# Single and paired edits to a nanobody against a cyanobacterial secreted protein

The target is a secreted protein from Cyanophyceae, possibly one domain of it.

Target sequence: MKLTNSVLAIALLSASFSVSLTARADTVNARCSVYPKGEDRASWNGSCTFSQRQGSVEIQLQNGKRYDLRPVGNRPNQYRDQNGRSAYREMDGDRQIYRLARESVYVTFDAPEENSGSPENSGGTQPSAGTPVSRLQDLVGARAGQAENAVKQRGYQFVKSSSEGNSVYSYWLEKRTNYCVTIRTEQGRYQSIVYAGGPFDCQN

Starting nanobody, numbered sequentially along the chain: DVQLVESGGGLVQPGGSLRLSCAASESTFSRLVMAWYRQGPGEQRELVAVISSRGSARYADSVKGRFTISRDNAKNMVYLLMSNLRPEDTAVYYCNRLGWDPWGQGTQVTVSS

Backbone model:
Amino acid sequence: MKLTNSVLAIALLSASFSVSLTARADTVNARCSVYPKGEDRASWNGSCTFSQRQGSVEIQLQNGKRYDLRPVGNRPNQYRDQNGRSAYREMDGDRQIYRLARESVYVTFDAPEENSGSPENSGGTQPSAGTPVSRLQDLVGARAGQAENAVKQRGYQFVKSSSEGNSVYSYWLEKRTNYCVTIRTEQGRYQSIVYAGGPFDCQN
Amino acid sequence: DVQLVESGGGLVQPGGSLRLSCAASESTFSRLVMAWYRQGPGEQRELVAVISSRGSARYADSVKGRFTISRDNAKNMVYLLMSNLRPEDTAVYYCNRLGWDPWGQGTQVTVSS
């Protein structure tokens, strides 16, 4: 009885310390628009989250895409993205514009929050961007190489992938609905599995 | 240029309330997105709340339901009403133009159990 009590107390304190990786508590809801370079239309519009820590910027789109921007020394409003490419921030009224290597991300805080959704009839309507794919949620945290066959067996077809810094994004078609799914992988493990909210990322 | 002066911090017991104020010298204040940040002991400065030029407010999950950001464009003021304060809210609080230089000195909030 005496040995287990003292060890358990120390172990519980250690487990609490590991929660320090959840910097998400300082994120706020925002609206984002993504414009690929050379295009005059947004490829994506929707809800996102925005955070800043000591100048570093994190933007998480509800379609599953994430931007991590680290400040460049003493250069004002200059950043490196996850791949070490140059990026910079501009302000246009209430809009913050992050000009990245392949696209620009517009961030605003004027619109009403979009995260408080009602259940919708999804028979003919694609789920909103960032909606968890319920049929795949048990695979969050799994090793990507081991989980990939389960994703295919559950009726999802791989389309393409891309790497952005520490993240790999894979895009899948849900065969039943033709909806586009985004899987974000970090350190070899699935981190999020969500609907993209539109067909753009599942087109070649 | 812009000067930002935070005030209203102090020592308060858990469950208590404080109202922080931020005076801005920026002549275009009414068109700016403004925010509150906090930096706890040994931590990085983090975003707490954002208010658009039109008064739309957004909150970090850790403070949602307890804190209220507001602004008075006629007086160039931003406020943070903090309710139901907890020891983990102990920090230096800063107002800012969503992370643009410069920064003010901040105001210390201490919630002692």

All structures and binding effects described here come from computation rather than measurement.

## Trial 1: p.Arg58Gln

The CDR2 edit p.Arg58Gln is predicted to bind much more weakly than the starting design. The binder's Arg58 hydrogen-bonds to the backbone of target Asn29 and Ala111 and lies against Asn29 and Phe109. With glutamine, no reliable binding arrangement emerges. The shorter, neutral side chain probably cannot bridge these two segments of the target.

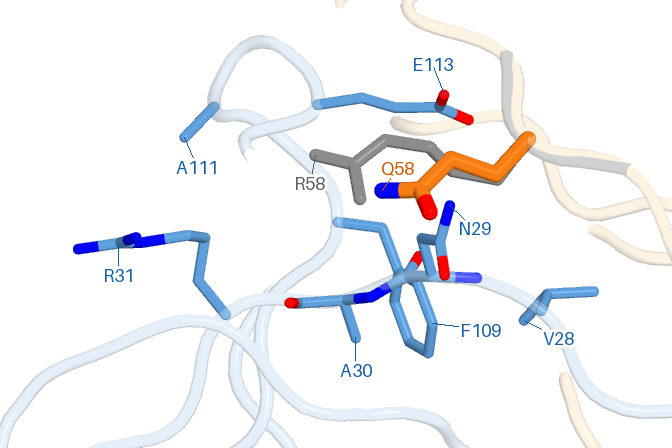
Position 58 in p.Arg58Gln, with the old side chain in gray, the new one in orange and target residues, including Asn29, Phe109 and Ala111, in blue. Throughout, dashed lines are the polar contacts of just the one model drawn; the discussion ignores those that don't recur across predictions.

## Trial 2: p.Trp100Pro

In CDR3, p.Trp100Pro is expected to enhance affinity. Trp100 rests on target Asn77, Arg89 and Met91 and hydrogen-bonds to Gln96, whereas proline only grazes Pro76, Asn77 and Arg89. Elsewhere, binder Arg54 gains a salt bridge to target Asp94 and the backbone of binder Asp61 bonds to Asp26, while binder Leu98 loses contact with Phe50. A smaller, more rigid residue may let the whole nanobody settle differently. This variant becomes the parent sequence, the design on which further edits are made.

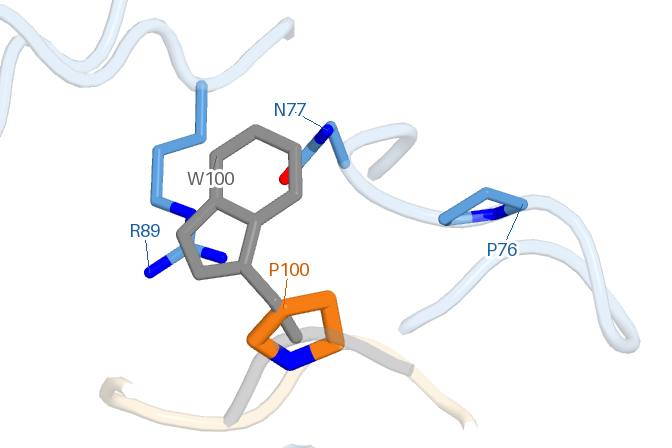
The p.Trp100Pro edit beside target Pro76, Asn77 and Arg89.

## Trial 3: p.Ser52Tyr and p.Ser53Asp

Together, the CDR2 edits p.Ser52Tyr and p.Ser53Asp are predicted to be very harmful. In the parent sequence, Ser52 hydrogen-bonds to target Asp110 and Ser53 to target Asp94. The variant cannot be placed on the target with confidence. Tyrosine may crowd the site and aspartate may repel Asp94, but their effects cannot be separated. Neither is kept.

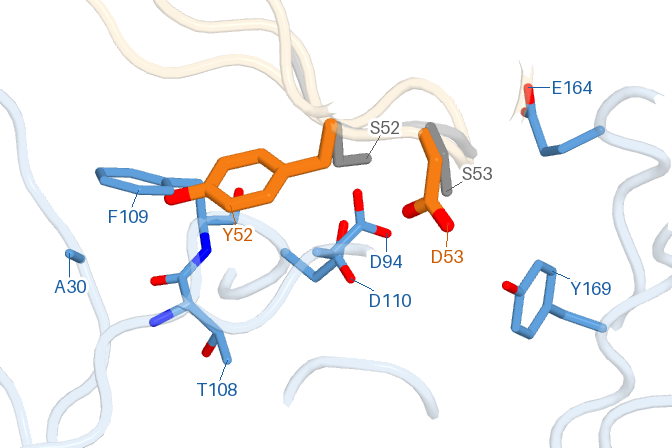
The p.Ser52Tyr and p.Ser53Asp edits near target Asp94, Phe109 and Asp110.

## Trial 4: p.Leu98Lys

A large reduction in affinity is expected from p.Leu98Lys in CDR3. Leu98 sits against target Gln96 and Phe109, and its backbone hydrogen-bonds to Gln52 and Arg89. Lysine yields no dependable model of the complex, plausibly because it brings a positive charge into a partly nonpolar site near Arg89. Leucine stays.

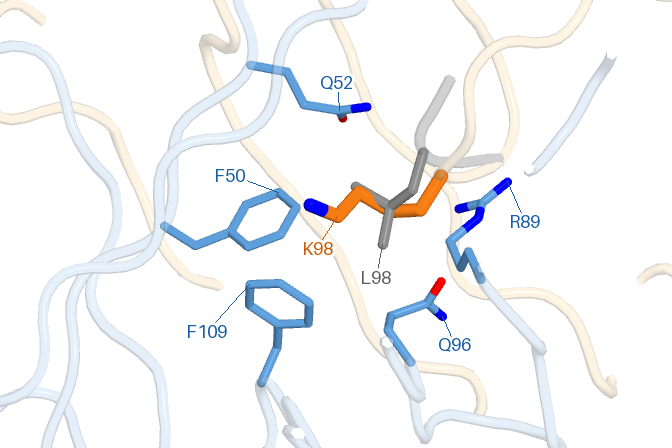
The p.Leu98Lys edit among target Phe50, Arg89, Gln96 and Phe109.

## Trial 5: p.Arg58Ile

With p.Arg58Ile, the nanobody is predicted to bind far more weakly. In this parent sequence, Arg58 contacts target Asn29, Phe109 and Ala111 and hydrogen-bonds to the backbone of Asp110 and Ala111. Isoleucine has no side-chain hydrogen-bond donor, and the variant's placement is uncertain. Together with the glutamine result, this suggests that the site needs both arginine's reach and its donor groups, so Arg58 is retained.

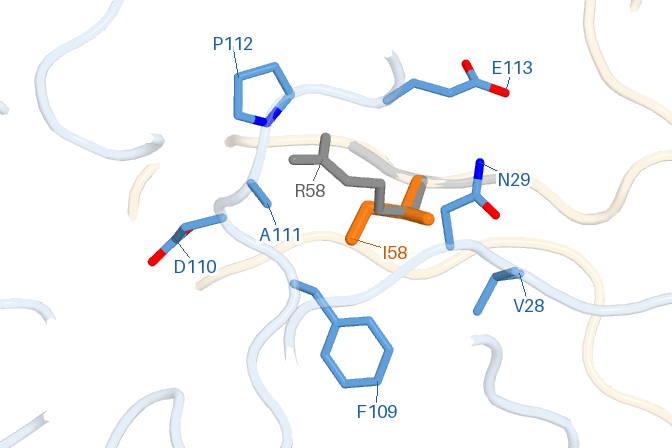
The p.Arg58Ile edit near target Asn29, Phe109, Asp110 and Ala111.

## Trial 6: p.Leu32Ile and p.Tyr59His

The variant combining p.Leu32Ile in CDR1 with p.Tyr59His in CDR2 is predicted to bind more tightly. Leu32 only brushes target Asp94, whereas Ile32 settles against Gly93. Position 59 stays at the fringe of target Thr27 and Val28 with either side chain.

Binder Val33 trades its packing on Asp94 for a backbone hydrogen bond to it, and binder Pro100 now meets Pro76. The Arg54 salt bridge and Asp61 hydrogen bond gained in trial 2 disappear. These mixed changes do not clearly explain the gain or assign it to either edit. Both enter the parent sequence.

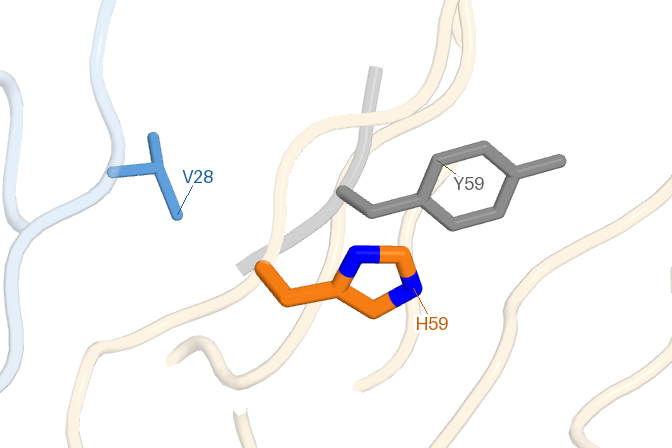
The p.Tyr59His edit beside target Val28.

## Trial 7: p.Leu98Phe

The edit p.Leu98Phe is expected to reduce affinity sharply. Phenylalanine keeps leucine's contacts with target Gln96 and Phe109 and adds Phe50, but its backbone bonds only to Arg89 and no longer to Gln52. Binder Arg58 also loses its bond to the Asp110 backbone. The ring may be too bulky to fit without shifting the binder, despite the added nonpolar contact. The edit is discarded.

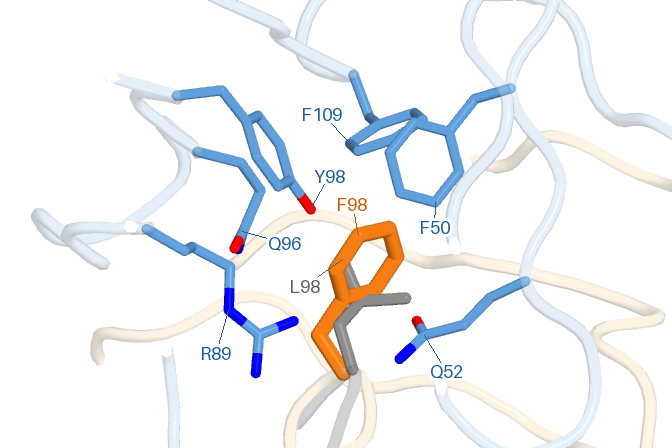
The p.Leu98Phe edit among target Phe50, Gln52, Gln96 and Phe109.

## Trial 8: p.Val50Leu

Although chemically conservative, p.Val50Leu in CDR2 is predicted to be very harmful. Val50 touches target Val28 and Phe109, while leucine touches only Phe109. Binder Glu46 loses its salt bridge to Arg53, and binder Ser62 exchanges its bonds to Asp26 for one to the Ala25 backbone. New contacts from binder Val33 to Asp94 and from Arg58 to Val28 apparently do not compensate. The spread of changes suggests that even one extra carbon disturbs the fit, and valine remains.

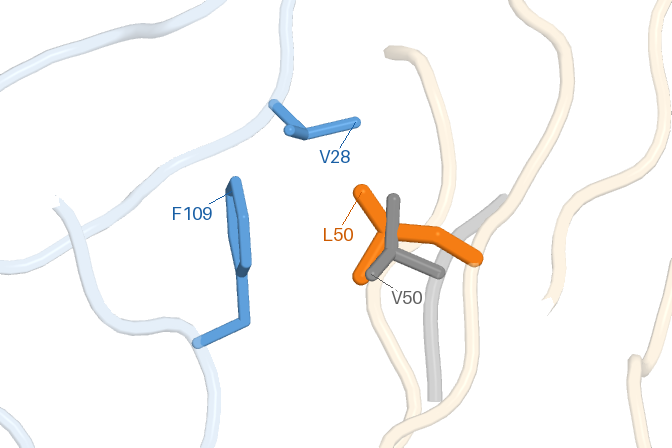
The p.Val50Leu edit beside target Val28 and Phe109.

## Trial 9: p.Leu98Pro

Much weaker binding is predicted for p.Leu98Pro. Proline contacts target Phe50 instead of Gln96 and Phe109, and keeps the backbone bond to Arg89 but not the one to Gln52. Binder Arg58 leaves Phe109 and shifts a backbone-directed bond from Asp110 to Ala111, while binder Val33 and Ser52 gain contacts with Phe109 and Asp110, respectively. With charged, aromatic and cyclic replacements all faring poorly, the site appears to suit leucine's size and shape. The parent sequence is unchanged.

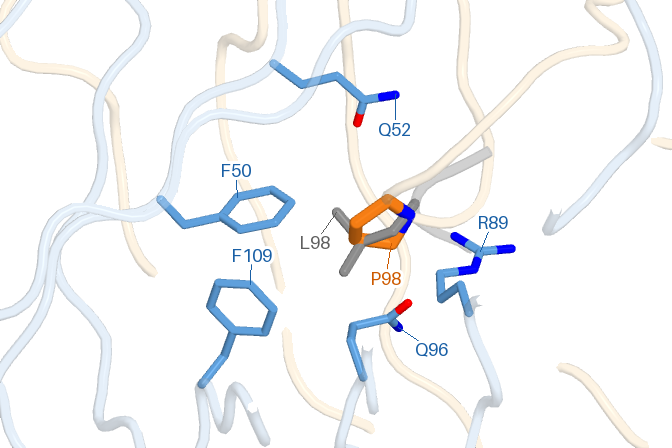
The p.Leu98Pro edit among target Phe50, Gln52, Arg89 and Phe109.

## Trial 10: p.Val33Tyr and p.Gly99Asn

Pairing p.Val33Tyr in CDR1 with p.Gly99Asn in CDR3 is expected to reduce affinity greatly. Both original residues hydrogen-bond through their backbones, Val33 to target Asp94 and Gly99 to target Arg89. The variant has no well-defined position on the target. Larger side chains may prevent such close backbone approaches, though either edit could be responsible. Both are dropped.

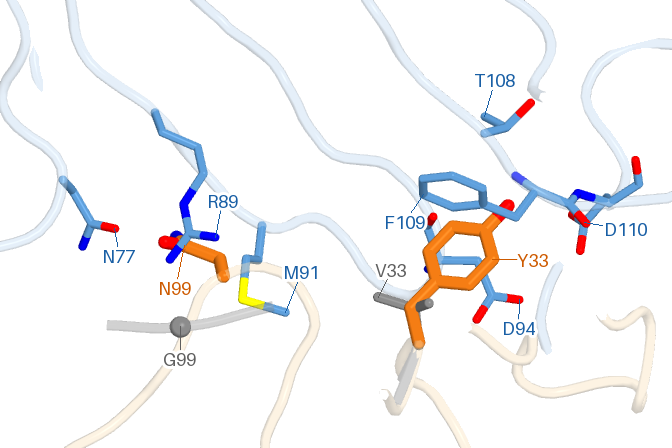
The p.Val33Tyr and p.Gly99Asn edits near target Arg89, Met91, Asp94 and Phe109.

## Trial 11: p.Val50Tyr

The p.Val50Tyr variant is predicted to bind far more weakly. Valine's contacts with target Val28 and Phe109 give way to a complex that cannot be modelled reliably. As with leucine, the likely cause is too much bulk for the available space. The edit is not adopted.

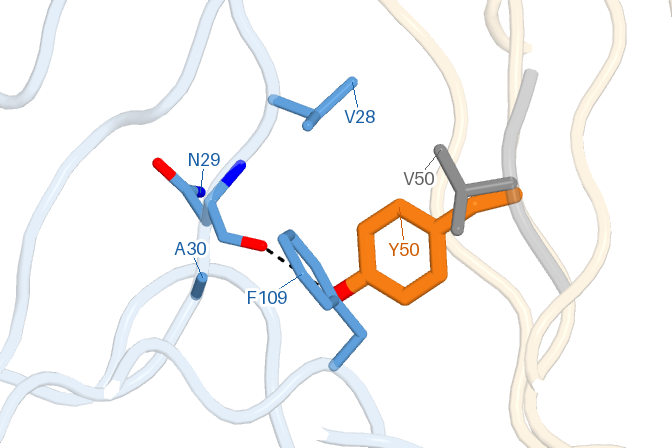
The p.Val50Tyr edit near target Val28, Asn29 and Phe109.

## Trial 12: p.Arg31Ser

In CDR1, p.Arg31Ser is predicted to be helpful. Arginine and serine both make only marginal contact with target Gly93 and Asp94, so local contacts do not explain the gain. Further away, binder Arg54 comes to rest on Asp110, the Asp61 backbone bonds to Asp26 again, and Arg58 moves a hydrogen bond from the backbone of Asp110 to that of Ala111. The benefit may therefore be indirect. Ser31 joins the parent sequence.

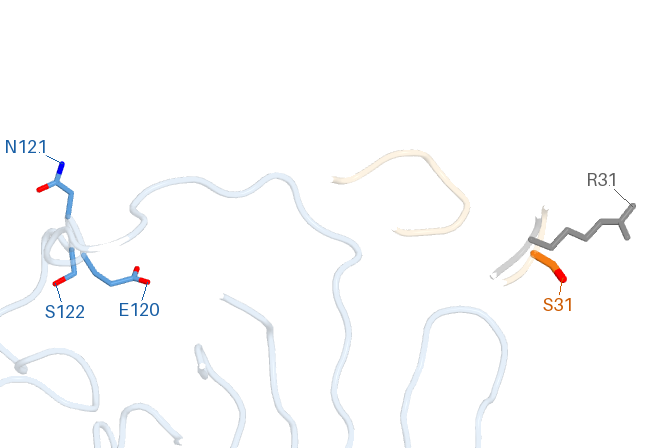
The p.Arg31Ser edit with target Glu120, Asn121 and Ser122.

## Trial 13: p.Ser31Asp

The edit p.Ser31Asp is predicted to be harmless, with no clear benefit. Like serine, aspartate scarcely reaches target Gly93 and Asp94. The position seems peripheral enough to accept a negative charge. Serine is kept.

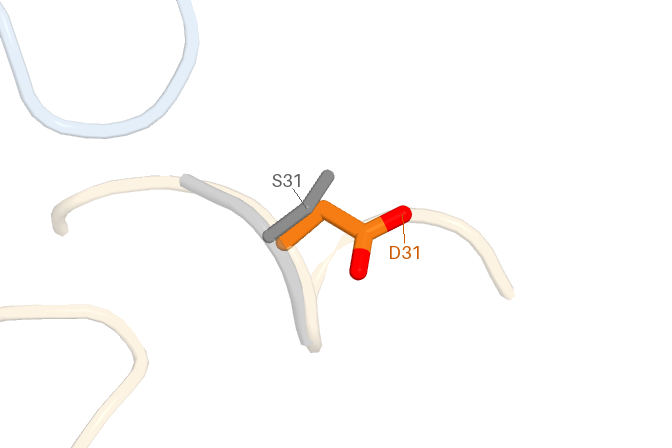
The p.Ser31Asp edit, with no target residue close enough to be drawn.

## Trial 14: p.Val50Tyr and p.Arg97Leu

Combining p.Val50Tyr with the CDR3 edit p.Arg97Leu is expected to reduce affinity severely. In the parent sequence, Val50 lies against target Phe109 and Arg97 against target Met91. No convincing complex is obtained for the variant. Tyr50 alone had the same effect in trial 11, so this shows only that Leu97 does not rescue it. Neither edit is carried forward.

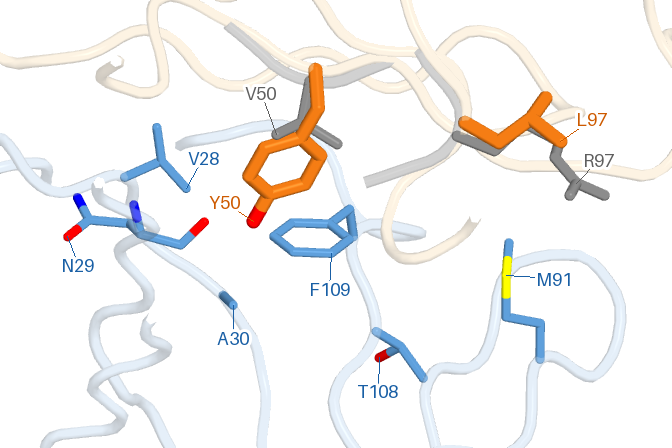
The p.Val50Tyr and p.Arg97Leu edits near target Val28, Met91 and Phe109.

## Trial 15: p.Ile32Tyr

Affinity is expected to stay about the same with p.Ile32Tyr. Ile32 now only skims target Gly93 and Asp94, whereas tyrosine lies against Met91 and Gly93. Binder Val33 gains contacts with Asp94 and Phe109, but binder Arg54 loses its packing on Asp110. This edge of the interface seems to have room for a ring without rewarding it. Isoleucine stays.

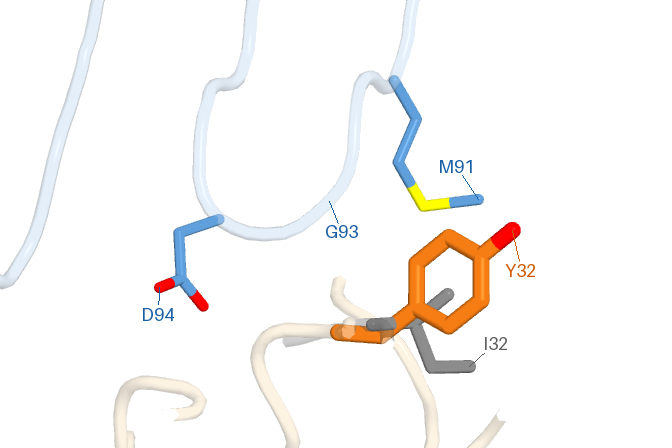
The p.Ile32Tyr edit beside target Met91, Gly93 and Asp94.

## Trial 16: p.Ser52Glu

On its own, p.Ser52Glu is predicted to be strongly harmful. Ser52 makes only light contact with target Asp94, Phe109 and Asp110, yet glutamate leaves the binding arrangement unresolved. A longer, acidic side chain probably both crowds the site and repels the two aspartates. Crowding would also fit the Tyr52 variant in trial 3. The edit is set aside.

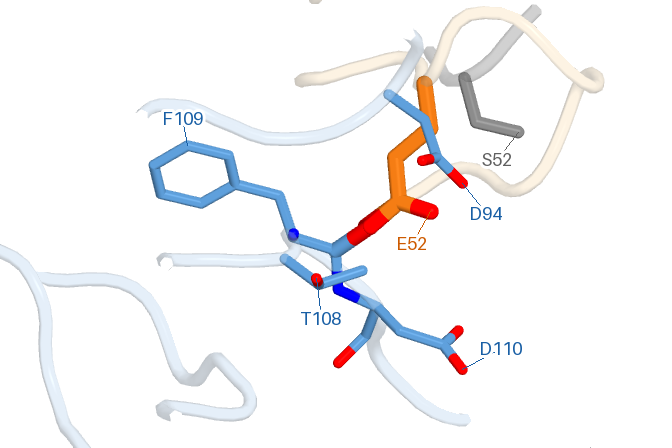
The p.Ser52Glu edit near target Asp94, Phe109 and Asp110.

## Trial 17: p.Ile32Leu

The reversion p.Ile32Leu is predicted to bind about as tightly as the parent sequence. Isoleucine grazes target Gly93 and Asp94, and leucine only Asp94. Binder Val33 loses its backbone bond to Asp94 and Arg97 its contact with Met91, at little apparent cost. This hints that His59 contributed to the gain in trial 6, although the background now includes Ser31. Ile32 is retained.

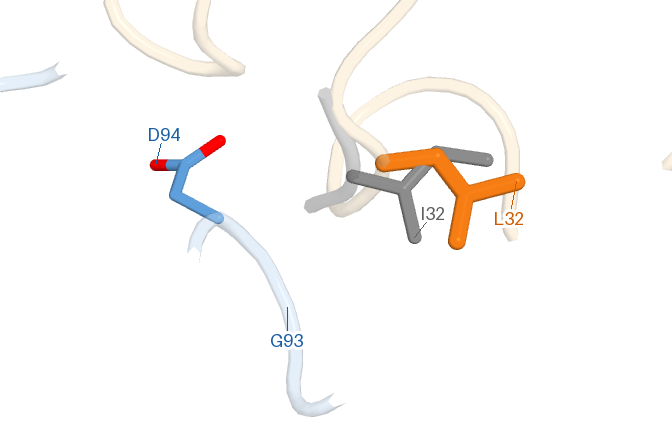
The p.Ile32Leu edit beside target Gly93 and Asp94.

## Trial 18: p.Val50Arg

A steep loss of affinity is expected from p.Val50Arg. Valine contacts target Phe109, but the variant docks differently, with Arg50 against Phe200, salt-bridged to Asp201 and close to the like charge of Lys160. The original site probably cannot hold a long, charged side chain, and the new contacts appear to be a poor substitute. Valine is kept.

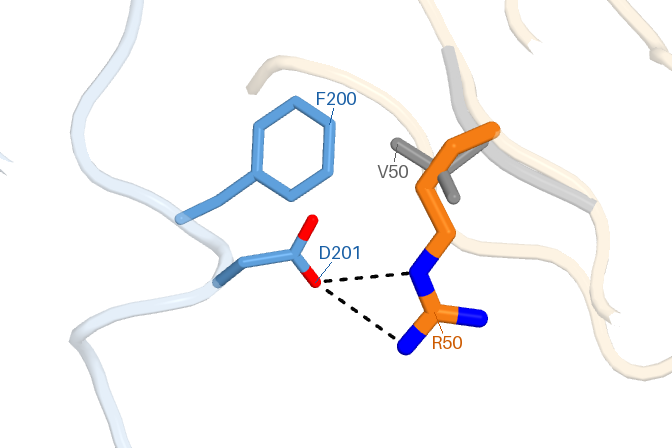
The p.Val50Arg edit with target Phe200 and Asp201.

## The resulting design

The best design is that of trial 12, carrying p.Arg31Ser, p.Leu32Ile, p.Tyr59His and p.Trp100Pro. It is predicted to bind much more tightly than the starting nanobody, with moderate confidence in the modelled interface.

Final sequence: DVQLVESGGGLVQPGGSLRLSCAASESTFSSIVMAWYRQGPGEQRELVAVISSRGSARHADSVKGRFTISRDNAKNMVYLLMSNLRPEDTAVYYCNRLGPDPWGQGTQVTVSS

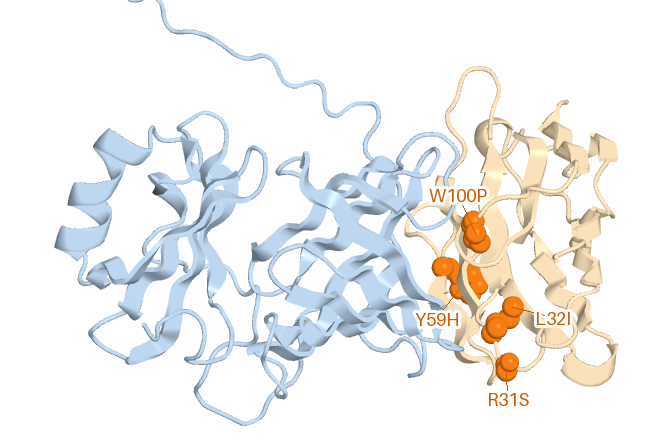
The final complex, with the target in pale blue, the binder in pale orange and side chains that differ from the start as orange spheres.

## What the target wants from a binder

The predictions favor preserving three binder residues around target Phe109. Position 50 suits a compact, nonpolar valine, position 98 a leucine, and position 58 an arginine that can reach the backbone of target Asn29 and Ala111. Next to them, target Asp94 and Asp110 are met by the binder's small Ser52, hydrogen-bonding Ser53 and positively charged Arg54.

The binder's framework also carries part of the modelled interface, although no trial edits it. Tyr37, Arg45 and Leu47 hydrogen-bond to target Gln52 or Gln54, Leu47 covers Val28 and Phe50, Glu46 pairs with Arg53, and residues 60 to 62 meet Asp26.

The predicted gains come from positions that end up with little direct contact: proline rather than tryptophan at 100, serine or aspartate rather than arginine at 31, and Ile32 together with His59, where position 32 also tolerates leucine and tyrosine. The predictions argue against enlarging position 50, replacing Arg58 or Leu98, and placing a long acidic side chain at 52. Added bulk at 33 and 99, and Tyr52 with Asp53, are also disfavored, on the evidence of paired edits only.